# Nanobody design against a bacterial DUF2958 domain

The target was a DUF2958 domain-containing protein from bacteria, and the sequence used may be a single domain of it. The site lay across several strands, a neighbouring helix and the surrounding loops, with a mix of aromatic, aliphatic and acidic side chains. The binder was a 124-residue nanobody (VHH). All structures and outcomes described here were computed, and none was tested experimentally.

Target sequence: MISDYKDERQGRIPRLYQTESIPAEEKLIYHHFFIGDSHWYAAEFDGEDIFFGYAILNGDLQNAEWGYFSLQELKNVKFGPLRVEVDCSWEVKRFQEI

Starting nanobody: QVKLEESGGGLVQAGGSLRLSCAASERVANSAIMAWFRQAPGAEREFVAVINGRRGSTYYADSVKGRFTISRDNAKVTVYLQMNNLKREDTAVYFCAVKFFLFGITEEEYYPYWGQGTQVTVSS

Here is the predicted structure of the unmutated complex.
Amino acid sequence: MISDYKDERQGRIPRLYQTESIPAEEKLIYHHFFIGDSHWYAAEFDGEDIFFGYAILNGDLQNAEWGYFSLQELKNVKFGPLRVEVDCSWEVKRFQEI
Amino acid sequence: QVKLEESGGGLVQAGGSLRLSCAASERVANSAIMAWFRQAPGAEREFVAVINGRRGSTYYADSVKGRFTISRDNAKVTVYLQMNNLKREDTAVYFCAVKFFLFGITEEEYYPYWGQGTQVTVSS
């Protein structure tokens, strides 16, 4: 449940901007959040609310892009009874391995 | 947390101009959706204008089109609202707000970050 998400500094996610010199395909992805066909892959986190990562909205791979997204906003996303889920089985991997 | 501070409000004569500023505490706001809302006494807060920080696109409420212009200065992490040809109905507290998702950009309930507001009063 995204509502139960904890700051992953203990899990070593980089702070914002710290992976700027790393090519997208080589960035490590520390979290996967999803609802239906929408996905967020987090590479950086400010320790509080703001992630940097890759978003796929409603399965639209053509418009998927890197950008910033907010934990507060993720907690408020709804699709009927569905809410954003944390992928509890996620293991840290390079973006290209997705 | 993104902290927002509005400034530039005041008393202005009808037909006059005023420029509001909204300074953000975090550079990530330059990549965010930044909007102005306003609230007149006894009314609900209403959308005024929004700018998409990544793409630069803008959108305006019908009541202000042609008179108001939203813009930004990334070096100062600041968004502006230039208000021209002001009318008495523009009197309100103006609020700056920030979000990151493109969903609900004109709906106040979808904005997680808000400033404290700045009063604009249009006389005569």

Numbering runs sequentially along each chain and follows no antibody scheme. At each step, a script made one or more substitutions in the current lead, meaning the best design so far, and the variant was compared with that lead. Substitutions always refer to the nanobody.

## CDR3 against the target helix

The first step was K99R, at a CDR3 lysine that lay against the target's E73 and formed a salt bridge with it. Predicted binding was far weaker, and the starting design remained the lead. The variant could not be placed on the target with confidence. Arginine keeps the positive charge, so its longer reach and broad, flat tip may have been a poor fit here.

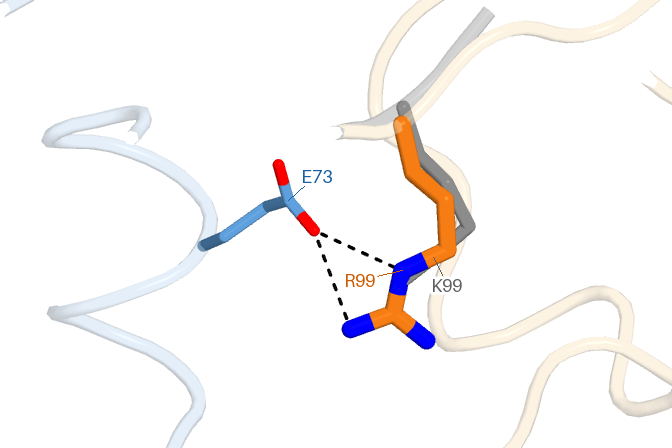
K99R beside target E73, with the old side chain in gray, the new one in orange and target residues in blue. Dashes in these pictures mark polar contacts in a single prediction; the description keeps to bonds found in a majority of the models.

F101L changed a CDR3 phenylalanine that touched target W40, F69, E73, L74 and V77 and made a backbone hydrogen bond to E73. This variant was a better predicted binder and became the current lead. Leucine kept the hydrogen bond and the contacts with F69, E73 and L74, but no longer reached W40 or V77. The nanobody's F100 gained contact with target F69, while its Q1 lost its hold on target E48. The smaller hydrophobic side chain may have let the loop seat more comfortably.

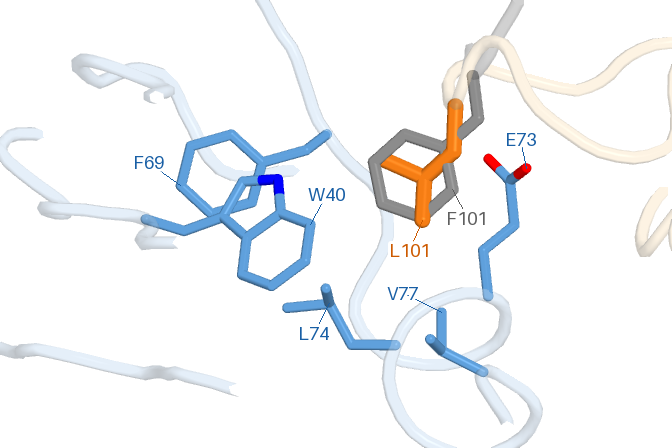
F101L among target W40, F69, E73, L74 and V77.

## CDR2 and the strand around E65

Next came M34V/R54K/Y110Q. M34 in CDR1 had no lasting target contact, R54 in CDR2 formed a salt bridge with target E65 in the current lead, and Y110 in CDR3 grazed target E73 and N76. Computed binding went up, and all three substitutions were carried forward. K54 kept the salt bridge and added a hydrogen bond to the backbone of target W66, and the nanobody's R27 paired with target E20. V34 stayed out of contact, and Q110 only brushed E73. Lysine plausibly suited the acidic strand, but its share of the gain was not isolated.

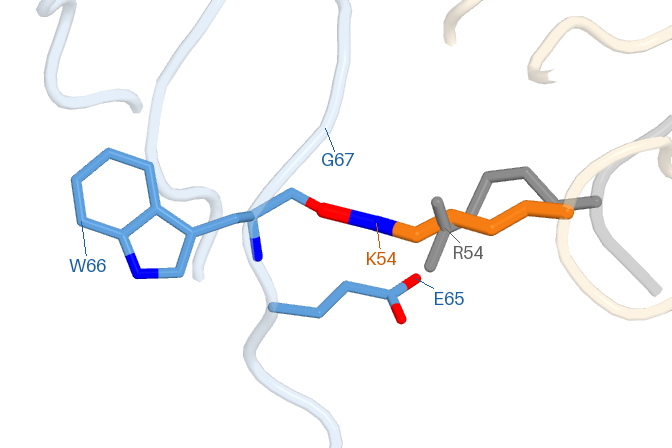
R54K with target E65, W66 and G67.

## The CDR3 core and its flank

L101F/P112T/Y113Q restored the phenylalanine at 101, where leucine touched target F69, E73 and L74. It also replaced P112, which rested against target Q72 and E73, and Y113, which hydrogen-bonded to target D49. The set was predicted to weaken binding greatly and was dropped. F101 regained W40 and V77, Q113 kept the bond to D49, and T112 touched only Q72. Elsewhere, nanobody K54 lost its bond to target W66, and nanobody F103 lost contact with target W40. Phenylalanine had already fared worse than leucine at 101, but the other two substitutions may have added to the loss.

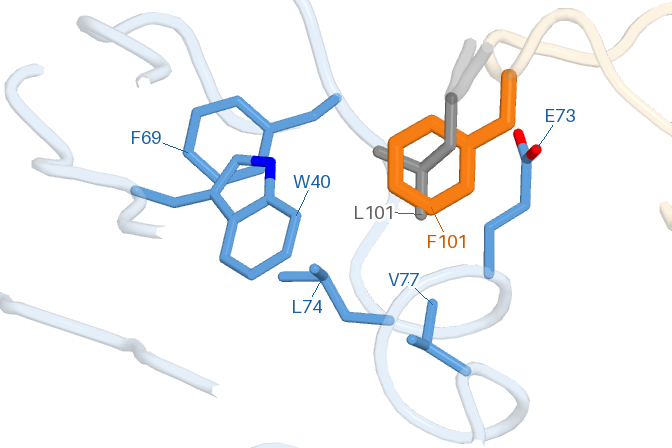
L101F with target W40, F69, E73, L74 and V77.

F100I altered the neighbouring phenylalanine, which lay across target I50, Y68 and F69 and made its own backbone hydrogen bond to E73. The result was a much poorer predicted binder, so the lead stood. Isoleucine retained Y68, F69 and the hydrogen bond, but exchanged I50 for S70, and nanobody F103 again left target W40. Hydrophobic character alone was apparently not enough: a flat ring probably spanned this surface better than a short, branched side chain.

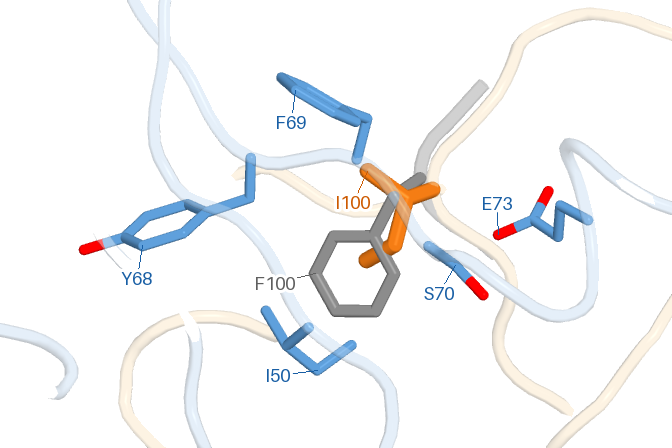
F100I with target I50, Y68, F69, S70 and E73.

## CDR1 and the Y17 loop

In V28Y/S31D, the outgoing valine touched target I50 and Y68, and the serine touched Y68. Predicted binding was stronger, and the pair entered the lead. Y28 kept the valine's contacts, extended to target L16 and Y17, and made a backbone hydrogen bond to Y17. D31 lay against Y68 as the serine had. The larger ring covering more hydrophobic surface was the likelier explanation, although neither substitution was tried alone on that lead.

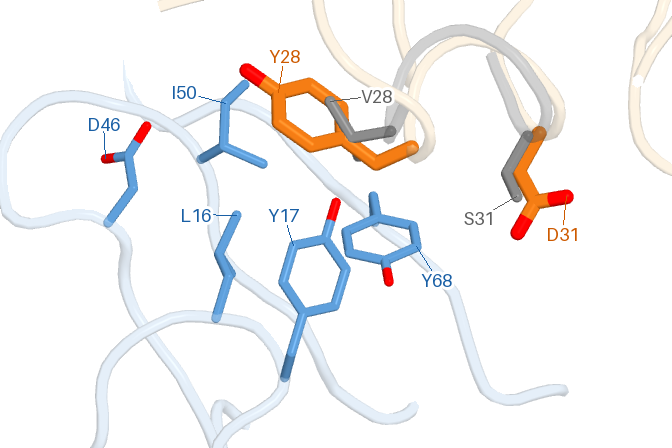
V28Y and S31D with target L16, Y17, D46, I50 and Y68.

## Positions in and around the three loops

G104D put an acid at a CDR3 position with no stable target contact. Computed binding stayed about level, and the lead was unchanged. The aspartate also stayed clear of the target, which probably explained the tolerance. New contacts of nanobody K54 with target E65 and nanobody F103 with target F79 brought no evident benefit.

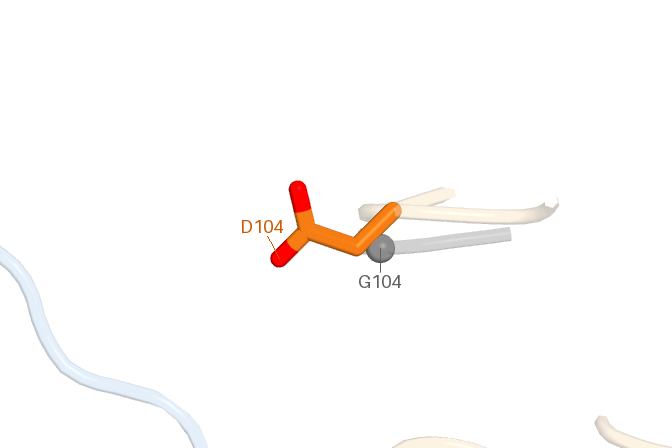
G104D, with no target residue near enough to be drawn.

S57T/E108P changed one residue in CDR2 and one in CDR3, neither in regular contact with the target. The variant was about as good a predicted binder as the lead and was not adopted. Both new residues remained off the interface, though nanobody K54 lay closer against target E65. The loop seemed able to accommodate even a proline at 108.

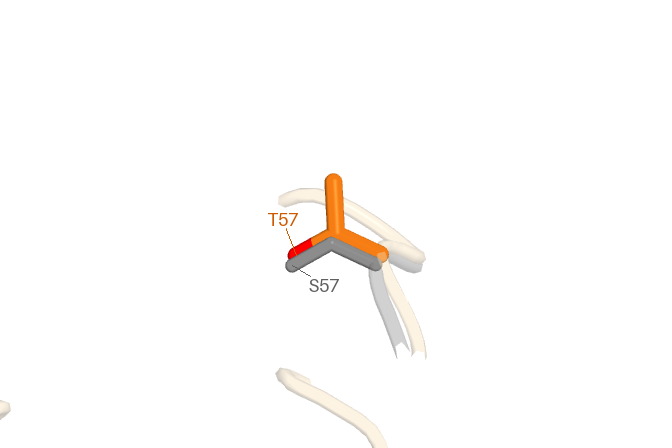
S57T, with no target residue within drawing range.

R27K/D31G/F100N followed. R27 by then only skimmed target Y17, D31 touched target Y68, and F100 covered target I50, Y68 and F69. Computed binding fell steeply, and the set was discarded. No reliable bound arrangement emerged, so there were no new contacts to interpret. Putting a small polar amide in place of the ring at 100 was a likely cause, given F100I, but the CDR1 changes could also have contributed.

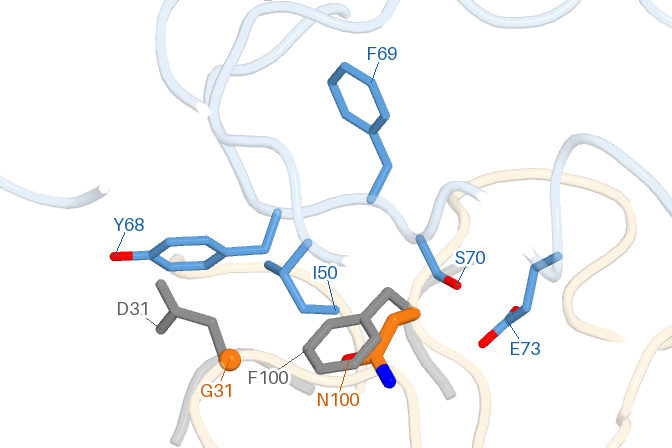
F100N and D31G with target I50, Y68, F69, S70 and E73.

R55K/E107D made two charge-preserving substitutions. R55 in CDR2 formed a salt bridge with target E65, while E107 in CDR3 had no persistent contact. Predicted binding was essentially unchanged, and the lead was kept. K55 made the same salt bridge, and D107 stayed away from the target. Unlike position 99, position 55 appeared to accept either basic side chain.

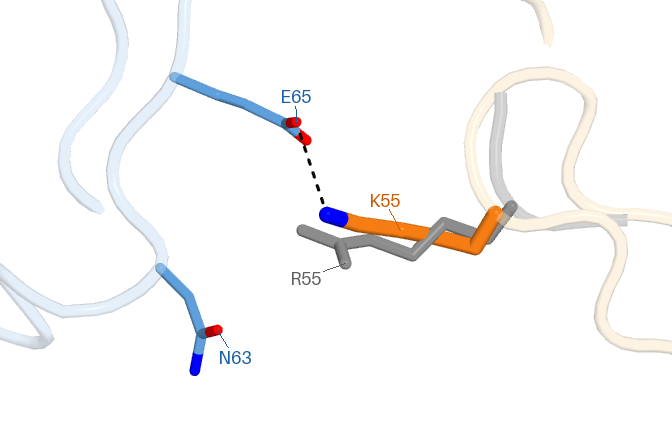
R55K near target N63 and E65.

## The CDR3 edge near V77

F103I replaced a phenylalanine that touched target V77. It made little difference to computed binding and was not carried forward. Isoleucine maintained the V77 contact, and nanobody K54 again drew against target E65. A branched hydrophobic side chain was apparently sufficient at this edge.

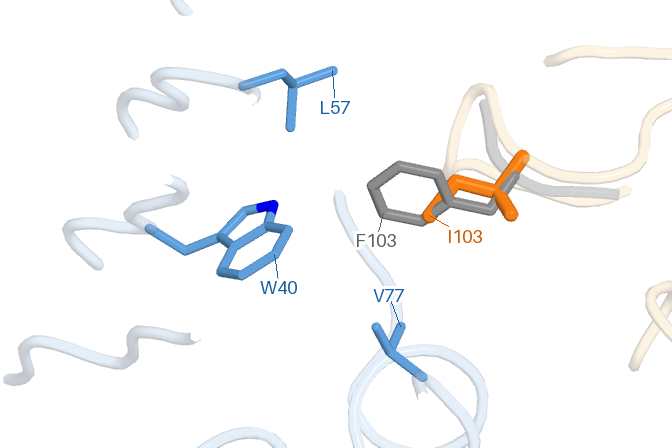
F103I with target W40, L57 and V77.

D31S/F103Y/P112R changed the residues resting against target Y68, V77 and the Q72–E73 pair, respectively. Together they were predicted to weaken binding, and the lead stayed in place. S31 hardly reached Y68, and Y103 had no steady contact. R112 kept Q72 and formed a salt bridge with target D49, but lost E73. Neither the new bridge nor closer contact between nanobody K54 and target E65 seemed to repay the packing lost at three positions.

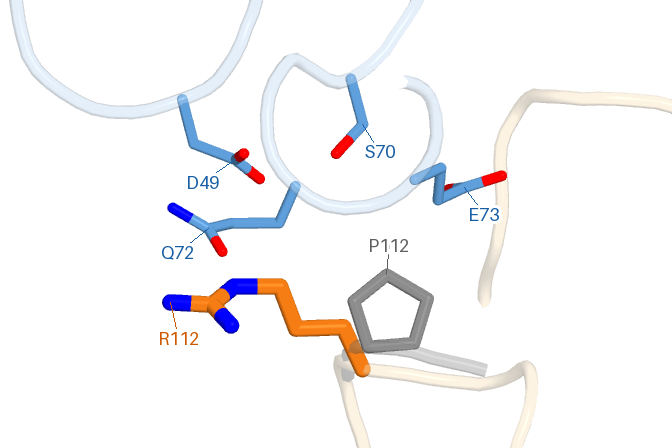
P112R with target D49, S70, Q72 and E73.

L101A/F103M acted on the leucine touching target F69, E73 and L74 and the phenylalanine touching target V77. This gave a poorer predicted binder, which was set aside. A101 retained only its backbone hydrogen bond to E73, M103 found no stable contact, and nanobody F100 lost target F69. Alanine was probably too small to fill the space, suggesting with F101L that an intermediate size suited 101. The effect of M103 could not be separated out.

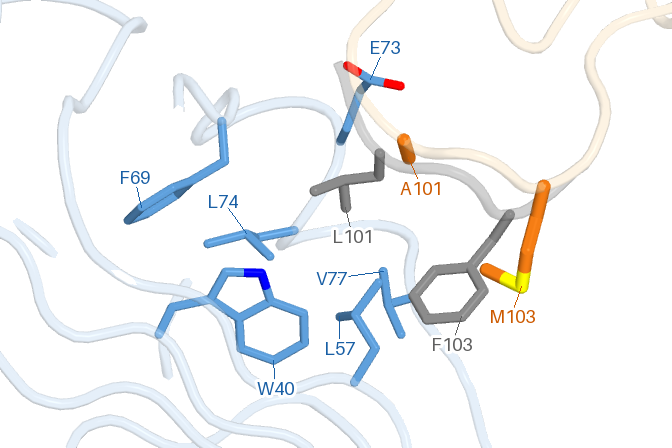
L101A and F103M with target W40, L57, F69, E73, L74 and V77.

## The Y68 face and the acidic rim

D31W/K54Y/P112E involved all three loops. D31 touched target Y68, K54 bonded to target E65 and the W66 backbone, and P112 sat against target Q72 and E73. Computed binding went down, so none of these was retained. W31 still touched Y68. Y54 lay against E65 and hydrogen-bonded to the Y68 backbone, but could not form a salt bridge. E112 touched Q72 and hydrogen-bonded to target S70, while bringing its negative charge close to target D49. The lost charge pair and the added repulsion may both have counted.

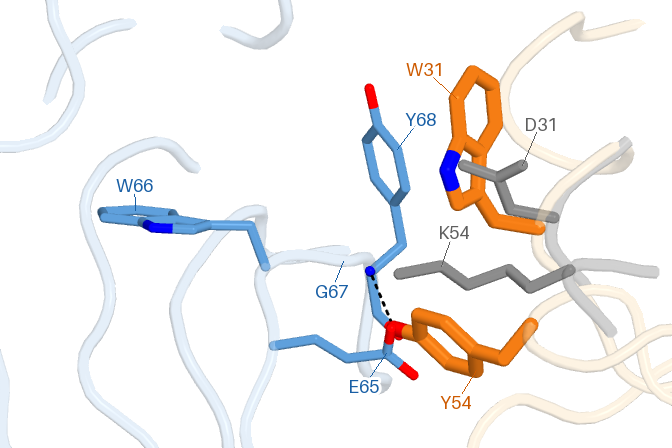
K54Y and D31W with target E65, W66, G67 and Y68.

D31G/K99W/F100E removed the aspartate touching target Y68, the lysine paired with target E73, and the ring covering target I50, Y68 and F69. Predicted binding was much weaker, and the lead was unaffected. The variant's position on the target was too uncertain to assign contacts. Tryptophan could not supply the salt bridge, and glutamate would put a charge on a hydrophobic patch near E73, so either might have been enough to disrupt the interface.

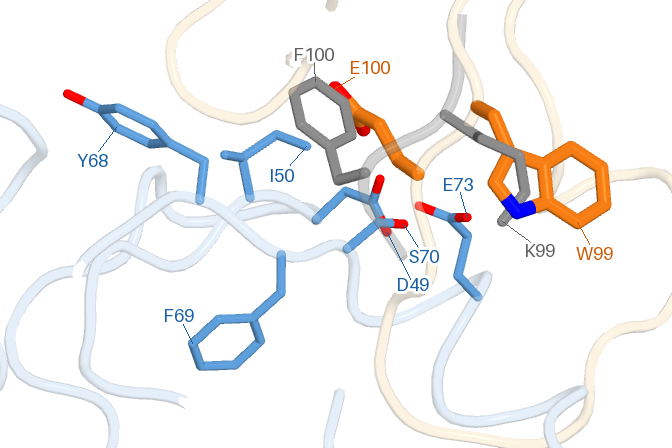
F100E and K99W, overlaid on the lead's pose, with target D49, I50, Y68, F69, S70 and E73.

L102S/P112D/Y113N was confined to CDR3. L102 made marginal contact with target L57, P112 touched target Q72 and E73, and Y113 hydrogen-bonded to target D49. The combination was predicted to weaken binding sharply and was not kept. S102 remained marginal, D112 only grazed Q72 and N76, and N113 made no lasting contact. Asparagine was probably too short to reach D49, and aspartate at 112 likely suited the acidic surroundings poorly.

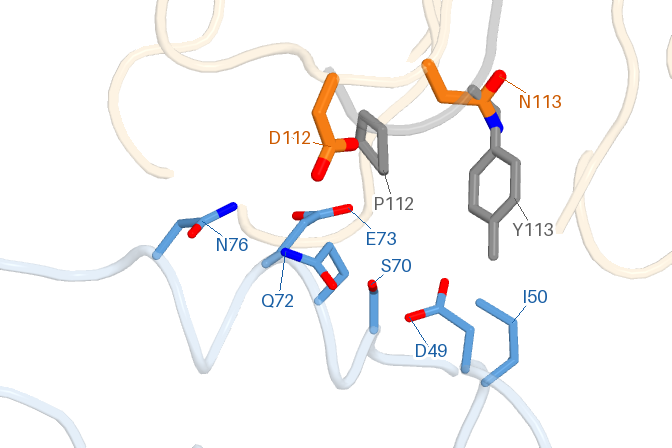
P112D and Y113N with target D49, I50, S70, Q72, E73 and N76.

F100L/F103S/P112E replaced the ring over target I50, Y68 and F69, the ring against target V77, and the proline beside target Q72 and E73. Computed binding dropped a long way, leaving the lead as it was. The nanobody shifted on the target. L100 touched Y68, F69 and S70 but lost I50 and the backbone bond to E73. S103 met E73 and bonded to the S70 backbone, while E112 sat near the like-charged E73. Nanobody K99 lost its salt bridge and packing with E73, and nanobody L101 lost target L74. Reduced hydrophobic cover and charge repulsion may have combined to displace the loop.

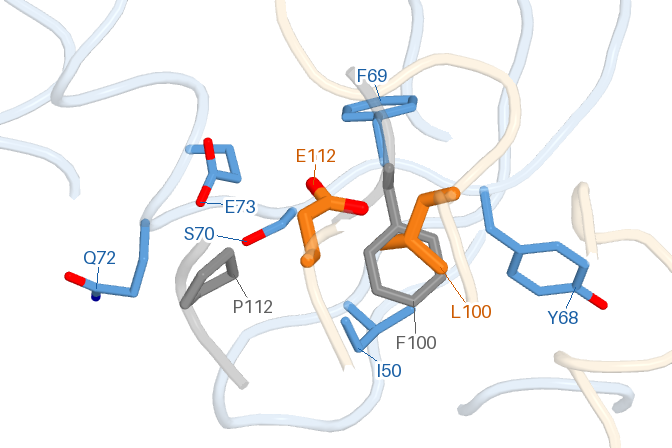
F100L and P112E with target I50, Y68, F69, S70, Q72 and E73.

## The resulting interface

The best design was the lead established by V28Y/S31D, which also carried M34V/R54K/F101L/Y110Q. It was a far better predicted binder than the starting nanobody, and its interface was modelled with confidence.

Final nanobody: QVKLEESGGGLVQAGGSLRLSCAASERYANDAIVAWFRQAPGAEREFVAVINGKRGSTYYADSVKGRFTISRDNAKVTVYLQMNNLKREDTAVYFCAVKFLLFGITEEEQYPYWGQGTQVTVSS

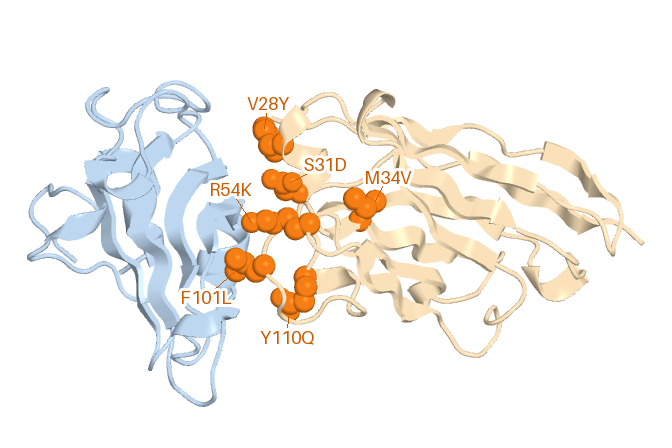
The final complex, with the target in pale blue, the nanobody in pale orange and side chains that differ from the start as orange spheres.

The predictions favored an interface centred on CDR3: lysine at 99 paired with target E73, phenylalanine at 100 across target I50, Y68 and F69, and leucine at 101 against target F69 and L74. The backbones of 100 and 101 both bonded to E73. These three preferences had the firmest support, since each was probed by a single substitution. At 103, either phenylalanine or isoleucine served against target V77.

Evidence for the surrounding positions came from combined substitutions. It favored tyrosine at 28 reaching target L16 and Y17, accompanied by aspartate at 31, and basic residues at 54 and 55 facing target E65. It also favored keeping proline at 112 and tyrosine at 113, the latter bonded to target D49. Positions 57, 104, 107 and 108 tolerated the changes tried without a predicted gain.

The predictions argued against enlarging K99, removing the ring at 100, going much larger or smaller than leucine at 101, and placing acids at 112 near target D49 and E73. Extra contacts did not by themselves mean stronger predicted binding, and side-chain shape appeared to matter as much as charge or hydrophobicity.